The target is a YheU family protein from Legionellaceae.

Target sequence: MIEIDSSLLSKAHLDSLISQIIAQKAAYDGADKRGIDEKKQQLLQQIQQGLSVIVYDAKDHFYDVISAEEFQKSCP

Starting antibody Fv, numbered sequentially along each chain: VH: EVQLVQSGAEVKKPGASVKVSCKASGYNLMFHITHWVRQAPGQGLEWIGGILPAVGRRIYRRKFQGRVTMTADTSTSTVYMELSSLRSEDTAVYYCARLDLGLRMYWGQGTLVTVSS VL: DVQVTQSPSSLSASVGDRVTITCRSSQSVLTSRGRKTLSWYLHKPGKAPQLLIYEASKRASGVPDRFSGSGSGTDFTLTISSLQPEDFATYYCMQDGDDRFTFGQGTKVEIK

Backbone model:
Amino acid sequence: MIEIDSSLLSKAHLDSLISQIIAQKAAYDGADKRGIDEKKQQLLQQIQQGLSVIVYDAKDHFYDVISAEEFQKSCP
Amino acid sequence: EVQLVQSGAEVKKPGASVKVSCKASGYNLMFHITHWVRQAPGQGLEWIGGILPAVGRRIYRRKFQGRVTMTADTSTSTVYMELSSLRSEDTAVYYCARLDLGLRMYWGQGTLVTVSS
Amino acid sequence: DVQVTQSPSSLSASVGDRVTITCRSSQSVLTSRGRKTLSWYLHKPGKAPQLLIYEASKRASGVPDRFSGSGSGTDFTLTISSLQPEDFATYYCMQDGDDRFTFGQGTKVEIK
Repeated sequence: MIEIDSSLLSKAHLDSLISQIIAQKAAYDGADKRGIDEKKQQLLQQIQQGLSVIVYDAKDHFYDVISAEEFQKSCP
Repeated sequence: EVQLVQSGAEVKKPGASVKVSCKASGYNLMFHITHWVRQAPGQGLEWIGGILPAVGRRIYRRKFQGRVTMTADTSTSTVYMELSSLRSEDTAVYYCARLDLGLRMYWGQGTLVTVSS
Repeated sequence: DVQVTQSPSSLSASVGDRVTITCRSSQSVLTSRGRKTLSWYLHKPGKAPQLLIYEASKRASGVPDRFSGSGSGTDFTLTISSLQPEDFATYYCMQDGDDRFTFGQGTKVEIK
């Protein structure tokens, strides 16, 4: 997995990417529009605080948000 | 509505460079790999490389390493491929493409690059 | 370096024939998430390549049922169950991994 440096994304690009990740995850559980907005703000706050990182998986071609601890365990 | 529009045909001499543009519309190219593929006359498809702007990732086929450079300008939604030290065997139609998993595929119209003395 | 080899390089067939094209990858195409990283494309002169099959066996949107893909590990097959006039074209398999793509050399399907 490759970390995306969120500080290099525009505010609009970061917002778009987080929305895309959340929509992907919510699609299988019958989306709750209110919960999606709250989840988006939670993820943005966690990223700003350094608790979570945005990653790209080149093998399976997807983006995700994972905890910083989980990312460190996956590093070679 | 998704479109990839490439720059026009080029005629070059051996040893020169060519830079082909690919303007994306209808999606955010920041988060999608733009691939470059060529086809020389009478030959098969050949992948050259790709660029993913979101992570600054540039992947080139080994054969082109050192001769190809891919860049992106996300403010104009445009990707560029530059091929240097041109030879006659580089004569081909060059395509940009978004080759995602499965359900959506978009190719540019192709750019003929002719290398002749 | 992943190598991808198609067979045959060309074939002659008639409308209605069953056509089989094989593809061999130098590496296993299965990811840890179970994605088979092999695709099949159709290409006609003067047109952009068209995706037929992705993930070894899944038909792309709008692709007729006569096209099917199968295989696992390193060996894969594209089958056209009843060849139609529009199917005379060059077919490519393509393997991807870590954002690298490798096309096979192509199989030209010609009218007999």

All structures and binding effects described here come from computation rather than measurement.

## Mutant 1

The substitution is L to F at heavy-chain position 99, where the leucine has no consistent target contact. Predicted affinity stands about level with that of the parent, the starting design, which is kept. F99 only grazes target H61, so the ring probably adds little.

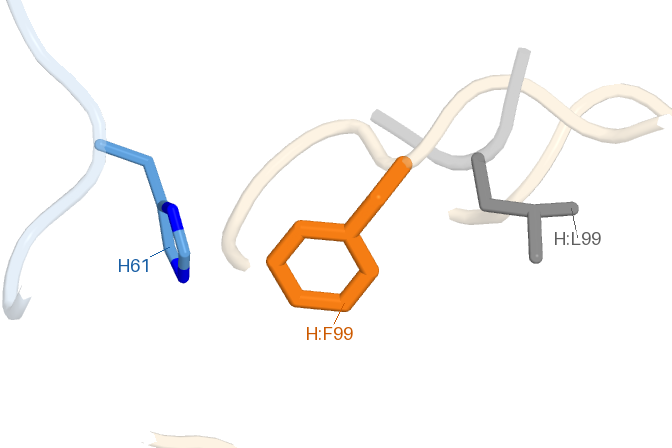
Heavy-chain L to F at position 99 beside target H61, with the old side chain gray, the new one orange and the target blue. In every panel, a dashed line is a polar contact in that particular model; the discussion ignores those that don't recur across predictions.

## Mutant 2

The heavy chain takes M to L at position 30 and L to F at position 101, which rest against target H13 and H61, respectively. This mutant is expected to bind about as tightly as the parent and is set aside. L30 keeps its contact, while F101 lies against target Q24 and Y63, apparently trading one surface for another.

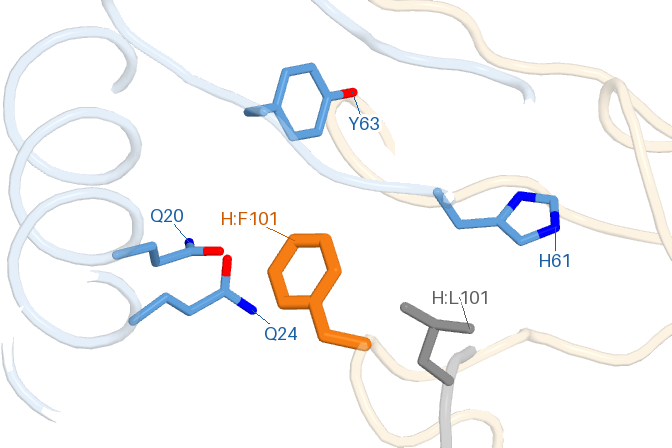
Heavy-chain L to F at position 101 with target Q20, Q24, H61 and Y63, the parent overlaid on the new pose.

## Mutant 3

Heavy-chain F to L at position 31 accompanies light-chain R to N at position 35 and D to A at position 99. F31 packs against target H13, L17 and Y63, R35 forms a salt bridge with target D60, and D99 hydrogen-bonds to target Y56 and H61. The modeled complex is greatly destabilized, and the parent stays. No reliable pose emerges. The shorter side chains may give up both packing and polar contacts, but their effects cannot be separated.

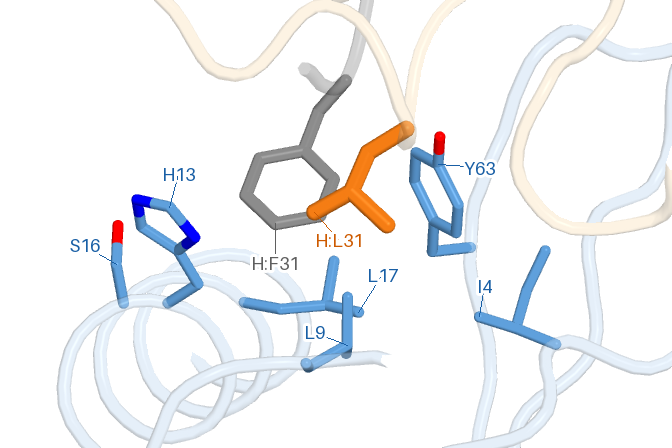
Heavy-chain F to L at position 31 with target I4, L9, H13, S16, L17 and Y63.

## Mutant 4

Heavy-chain R to I at position 57 is paired with light-chain T to Y at position 31. R57 brushes target I2 and A58, and T31 hydrogen-bonds to target D60. Modeling suggests a large loss of affinity, so neither substitution is kept. The pose is uncertain; tyrosine may crowd target D60, though either change could be responsible.

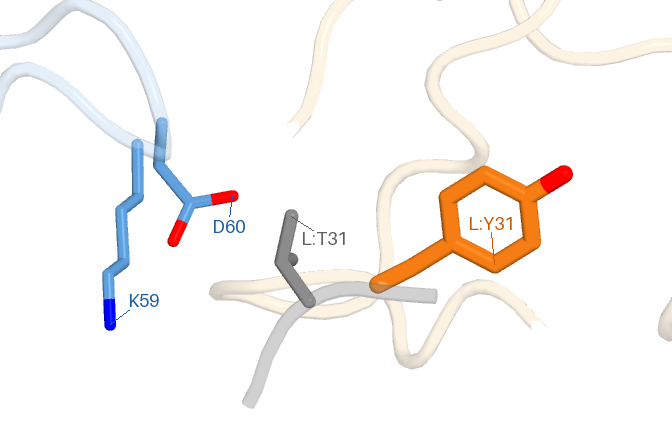
Light-chain T to Y at position 31 with target K59 and D60, the mutant overlaid on the parent's pose.

## Mutant 5

The heavy chain takes I to L at position 33, which grazes target Y56, and L to I at position 101, which contacts target H61. Computed affinity stays close to that of the parent, which is retained. Both residues keep their partners, as suits such conservative exchanges, although heavy-chain M30 loses its packing against target H13.

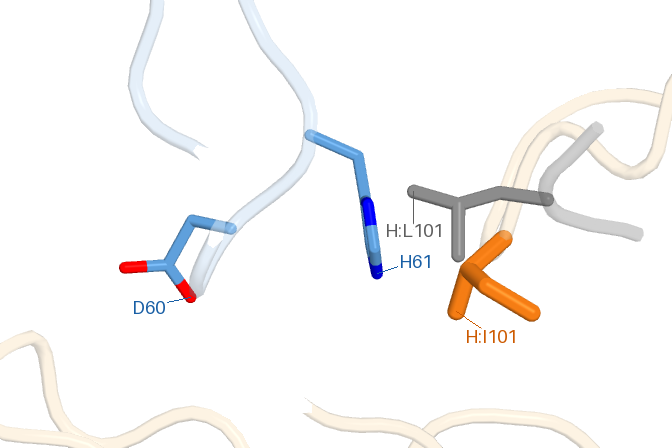
Heavy-chain L to I at position 101 with target D60 and H61.

## Mutant 6

Heavy-chain N to I at position 28 joins light-chain D to N at position 98. N28 scarcely reaches target H13, while D98 rests against target K59. The mutant is predicted to bind more tightly and becomes the parent. I28 now packs against target H13 and light-chain D99 against target H61, while N98 makes only glancing contacts. Added nonpolar contact at target H13 is a plausible cause, but neither substitution is tested alone.

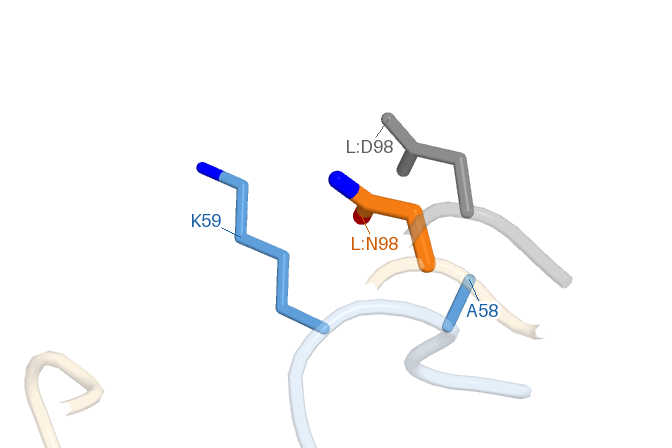
Light-chain D to N at position 98 with target A58 and K59.

## Mutant 7

The substitution is L to Y at heavy-chain position 52, which sits against target Y56. In the model the complex is strongly destabilized, and leucine is retained. There is no dependable pose to inspect, but the site may lack room for a larger, more polar ring.

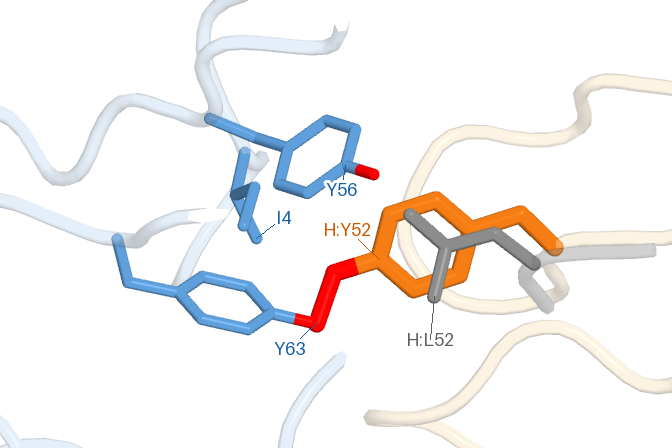
Heavy-chain L to Y at position 52 with target I4, Y56 and Y63.

## Mutant 8

Light-chain D to W at position 96 replaces a hydrogen-bond partner of target H61. Modeling suggests that the binder gains affinity, and it becomes the parent. W96 lies against target D60 and H61. Heavy-chain L99 and R57 gain contacts with target H61 and I2, respectively, while light-chain R35 loses its salt bridge and light-chain D99 releases target H61. The gain may reflect new packing or removal of a negative charge near target D60.

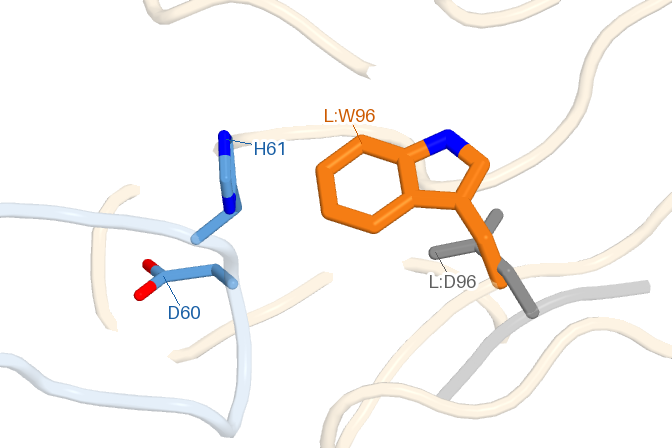
Light-chain D to W at position 96 with target D60 and H61.

## Mutant 9

Light-chain W to H at position 96 shrinks the ring that contacts target D60 and H61. Predicted affinity is roughly level with the parent's, and W96 stays. H96 makes no lasting contact, but heavy-chain I33 and L101 now meet target H61. Removing the aspartate may therefore matter more than adding tryptophan.

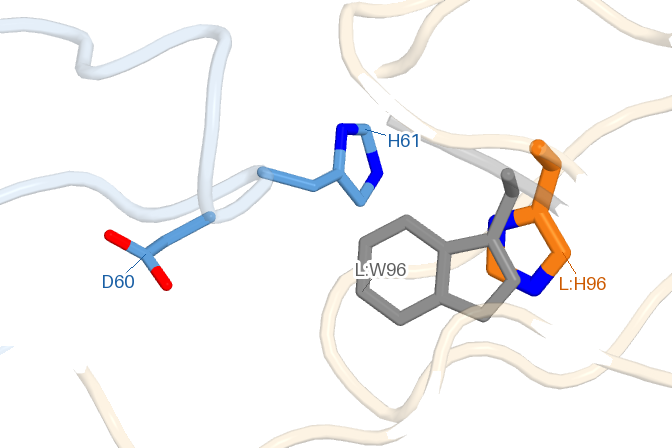
Light-chain W to H at position 96 with target D60 and H61.

## Mutant 10

Heavy-chain H to Y at position 32 and L to H at position 101 accompany light-chain W to S at position 96. H32 skims target Q20 and Y63, L101 packs against target Q20, Q24 and Y63, and W96 against target D60 and H61. This mutant is expected to bind less tightly and is dropped. Y32 and S96 gain hydrogen bonds, but H101 packs only against target Y63, and heavy-chain L99 and D100 lose backbone hydrogen bonds to target H61. These losses probably outweigh the gains.

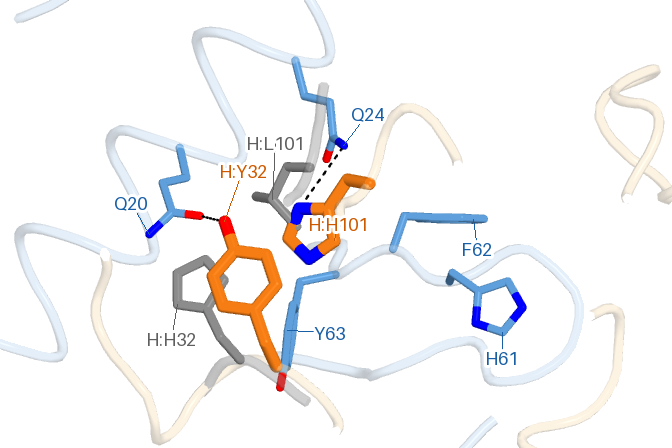
Heavy-chain L to H at position 101 and H to Y at position 32 with target Q20, Q24, H61, F62 and Y63.

## Mutant 11

The substitution is D to N at heavy-chain position 100, whose backbone hydrogen-bonds to target H61. The modeled complex is severely destabilized, so the parent stands. No trustworthy pose results, and a backbone contact does not explain such sensitivity to the side chain. The carboxylate may help shape the loop.

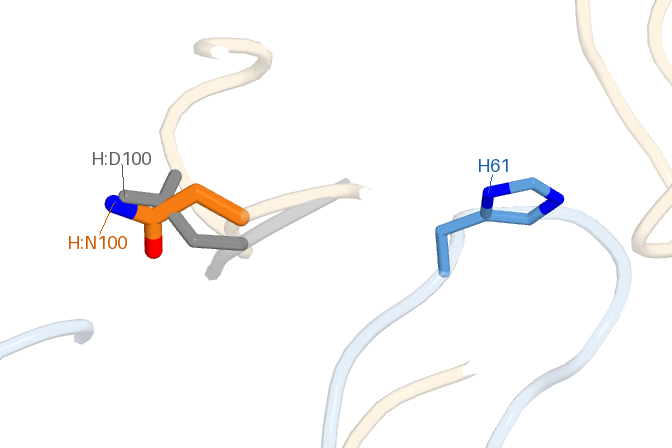
Heavy-chain D to N at position 100 with target H61.

## Mutant 12

Heavy-chain L to H at position 101 joins light-chain W to S at position 96 and G to L at position 97. L101 contacts target Q20, Q24 and Y63, W96 contacts target D60 and H61, and G97 brushes target A58 and K59. Computed affinity falls far below that of the parent, which is kept. The S96 backbone bonds to target H61, but H101 only grazes the target and L97 makes no stable contact. Heavy-chain L99 and D100 again lose their bonds to target H61, suggesting that their loop is unseated.

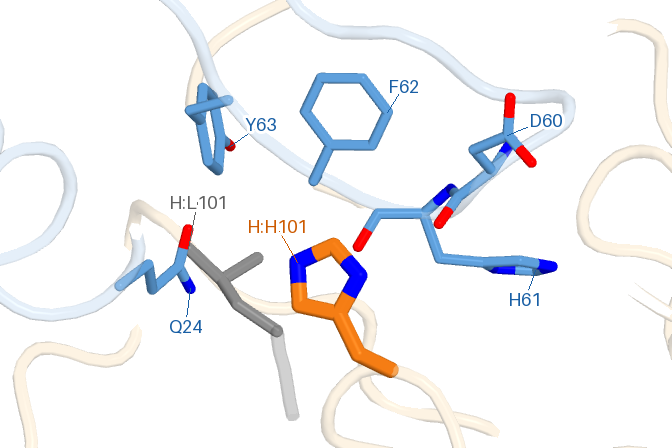
Heavy-chain L to H at position 101 with target Q24, D60, H61, F62 and Y63, the parent overlaid on the new pose.

## Mutant 13

Heavy-chain A to V at position 54, which lightly touches target I4, joins light-chain W to S at position 96 and G to L at position 97, which lie along target A58 to H61. The mutant is predicted to bind more tightly and becomes the parent. V54 packs against target I4 and Y63, while S96 and L97 make little contact. Light-chain R33 gains a salt bridge to target D64. Valine plausibly fills a hydrophobic patch. Mutant 12 shares both light-chain substitutions, so the contrast points to heavy-chain V54, retention of heavy-chain L101, or both.

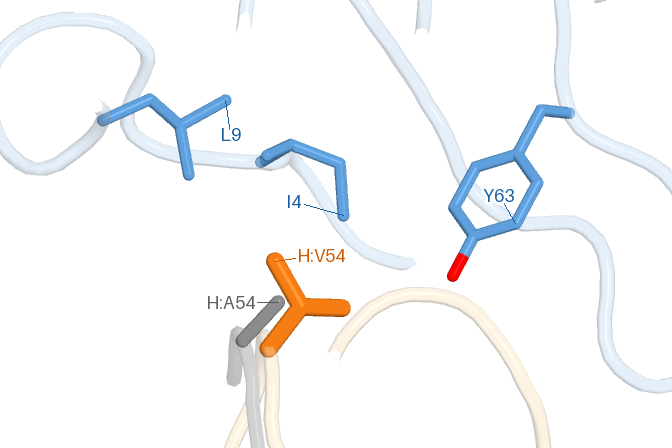
Heavy-chain A to V at position 54 with target I4, L9 and Y63.

## Mutant 14

The heavy chain takes H to Y at position 32, L to F at position 99 and L to H at position 101. H32 skims target Q20, L99 engages target H61, and L101 contacts target Q20, Q24, H61 and Y63. The complex is destabilized in the model, and the parent stays. Y32 hydrogen-bonds to target Q20, but H101 retains only target H61, which loses its backbone bonds from heavy-chain positions 99 and 100. Every mutant carrying H101 fares worse, implicating this polar ring, although it is never tested alone.

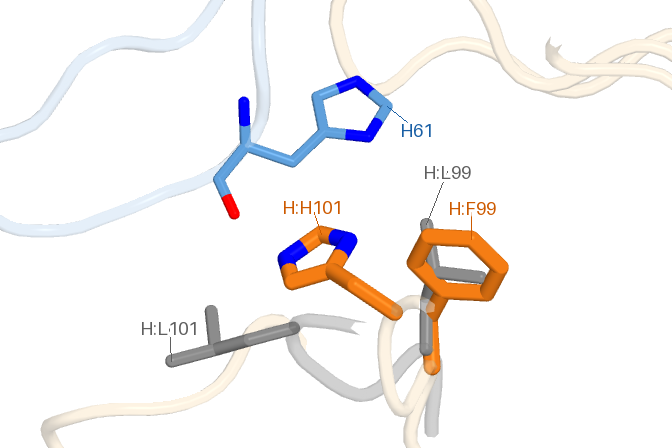
Heavy-chain L to H at position 101 and L to F at position 99 with target H61, the parent overlaid on the new pose.

## Mutant 15

Heavy-chain V to A at position 55 accompanies light-chain S to D at position 32 and K to N at position 36. V55 rests against target I2, S32 hydrogen-bonds to target D60, and K36 has no regular partner. Modeling suggests that the binder roughly retains its affinity, and the parent is kept. A55 and D32 make only faint contacts, and N36 no steady one. A new backbone hydrogen bond between light-chain N98 and target K59 may offset the losses.

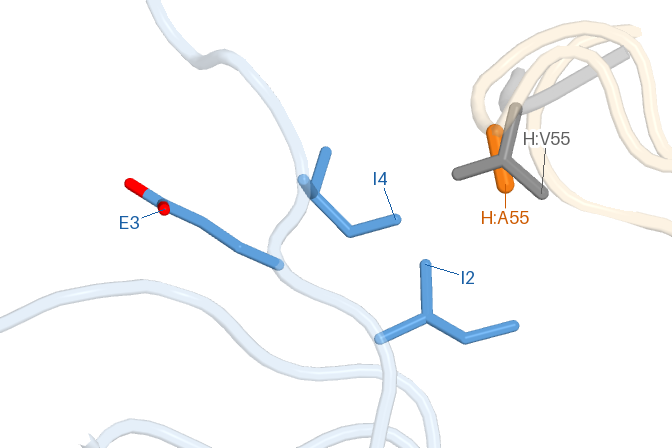
Heavy-chain V to A at position 55 with target I2, E3 and I4.

## Final design

The best design overall is mutant 13: VH: EVQLVQSGAEVKKPGASVKVSCKASGYILMFHITHWVRQAPGQGLEWIGGILPVVGRRIYRRKFQGRVTMTADTSTSTVYMELSSLRSEDTAVYYCARLDLGLRMYWGQGTLVTVSS VL: DVQVTQSPSSLSASVGDRVTITCRSSQSVLTSRGRKTLSWYLHKPGKAPQLLIYEASKRASGVPDRFSGSGSGTDFTLTISSLQPEDFATYYCMQSLNDRFTFGQGTKVEIK

It carries heavy-chain I28 and V54 and light-chain S96, L97 and N98. Its predicted binding is far better than that of the starting design, with moderate confidence in the modeled interface.

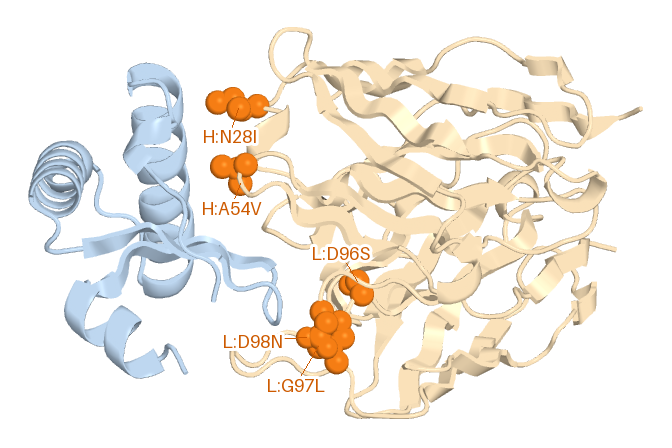
The final complex, with the target pale blue, the binder pale orange and side chains that differ from the start as orange spheres.

## What the predictions favor

The predictions favor nonpolar heavy-chain side chains: I28, M30 and F31 around target H13, and the moderately sized L52 and V54 against target Y56, I4 and Y63. Heavy-chain positions 99 to 101 hold target H61 through backbone bonds and packing, with aspartate preferred at 100 and a hydrophobic residue at 101. In the light chain, the best model places small polar T31 and S32 at target D60, positive R33 among target D57, D60 and D64, and D99 at target Y56 and H61, with an uncharged residue at position 96.

The predictions argue against heavy-chain Y52 and N100, and probably H101. Heavy-chain L31 and I57 and light-chain Y31, N35 and A99 also warrant caution, though they fare badly only in combinations that leave the cause unresolved.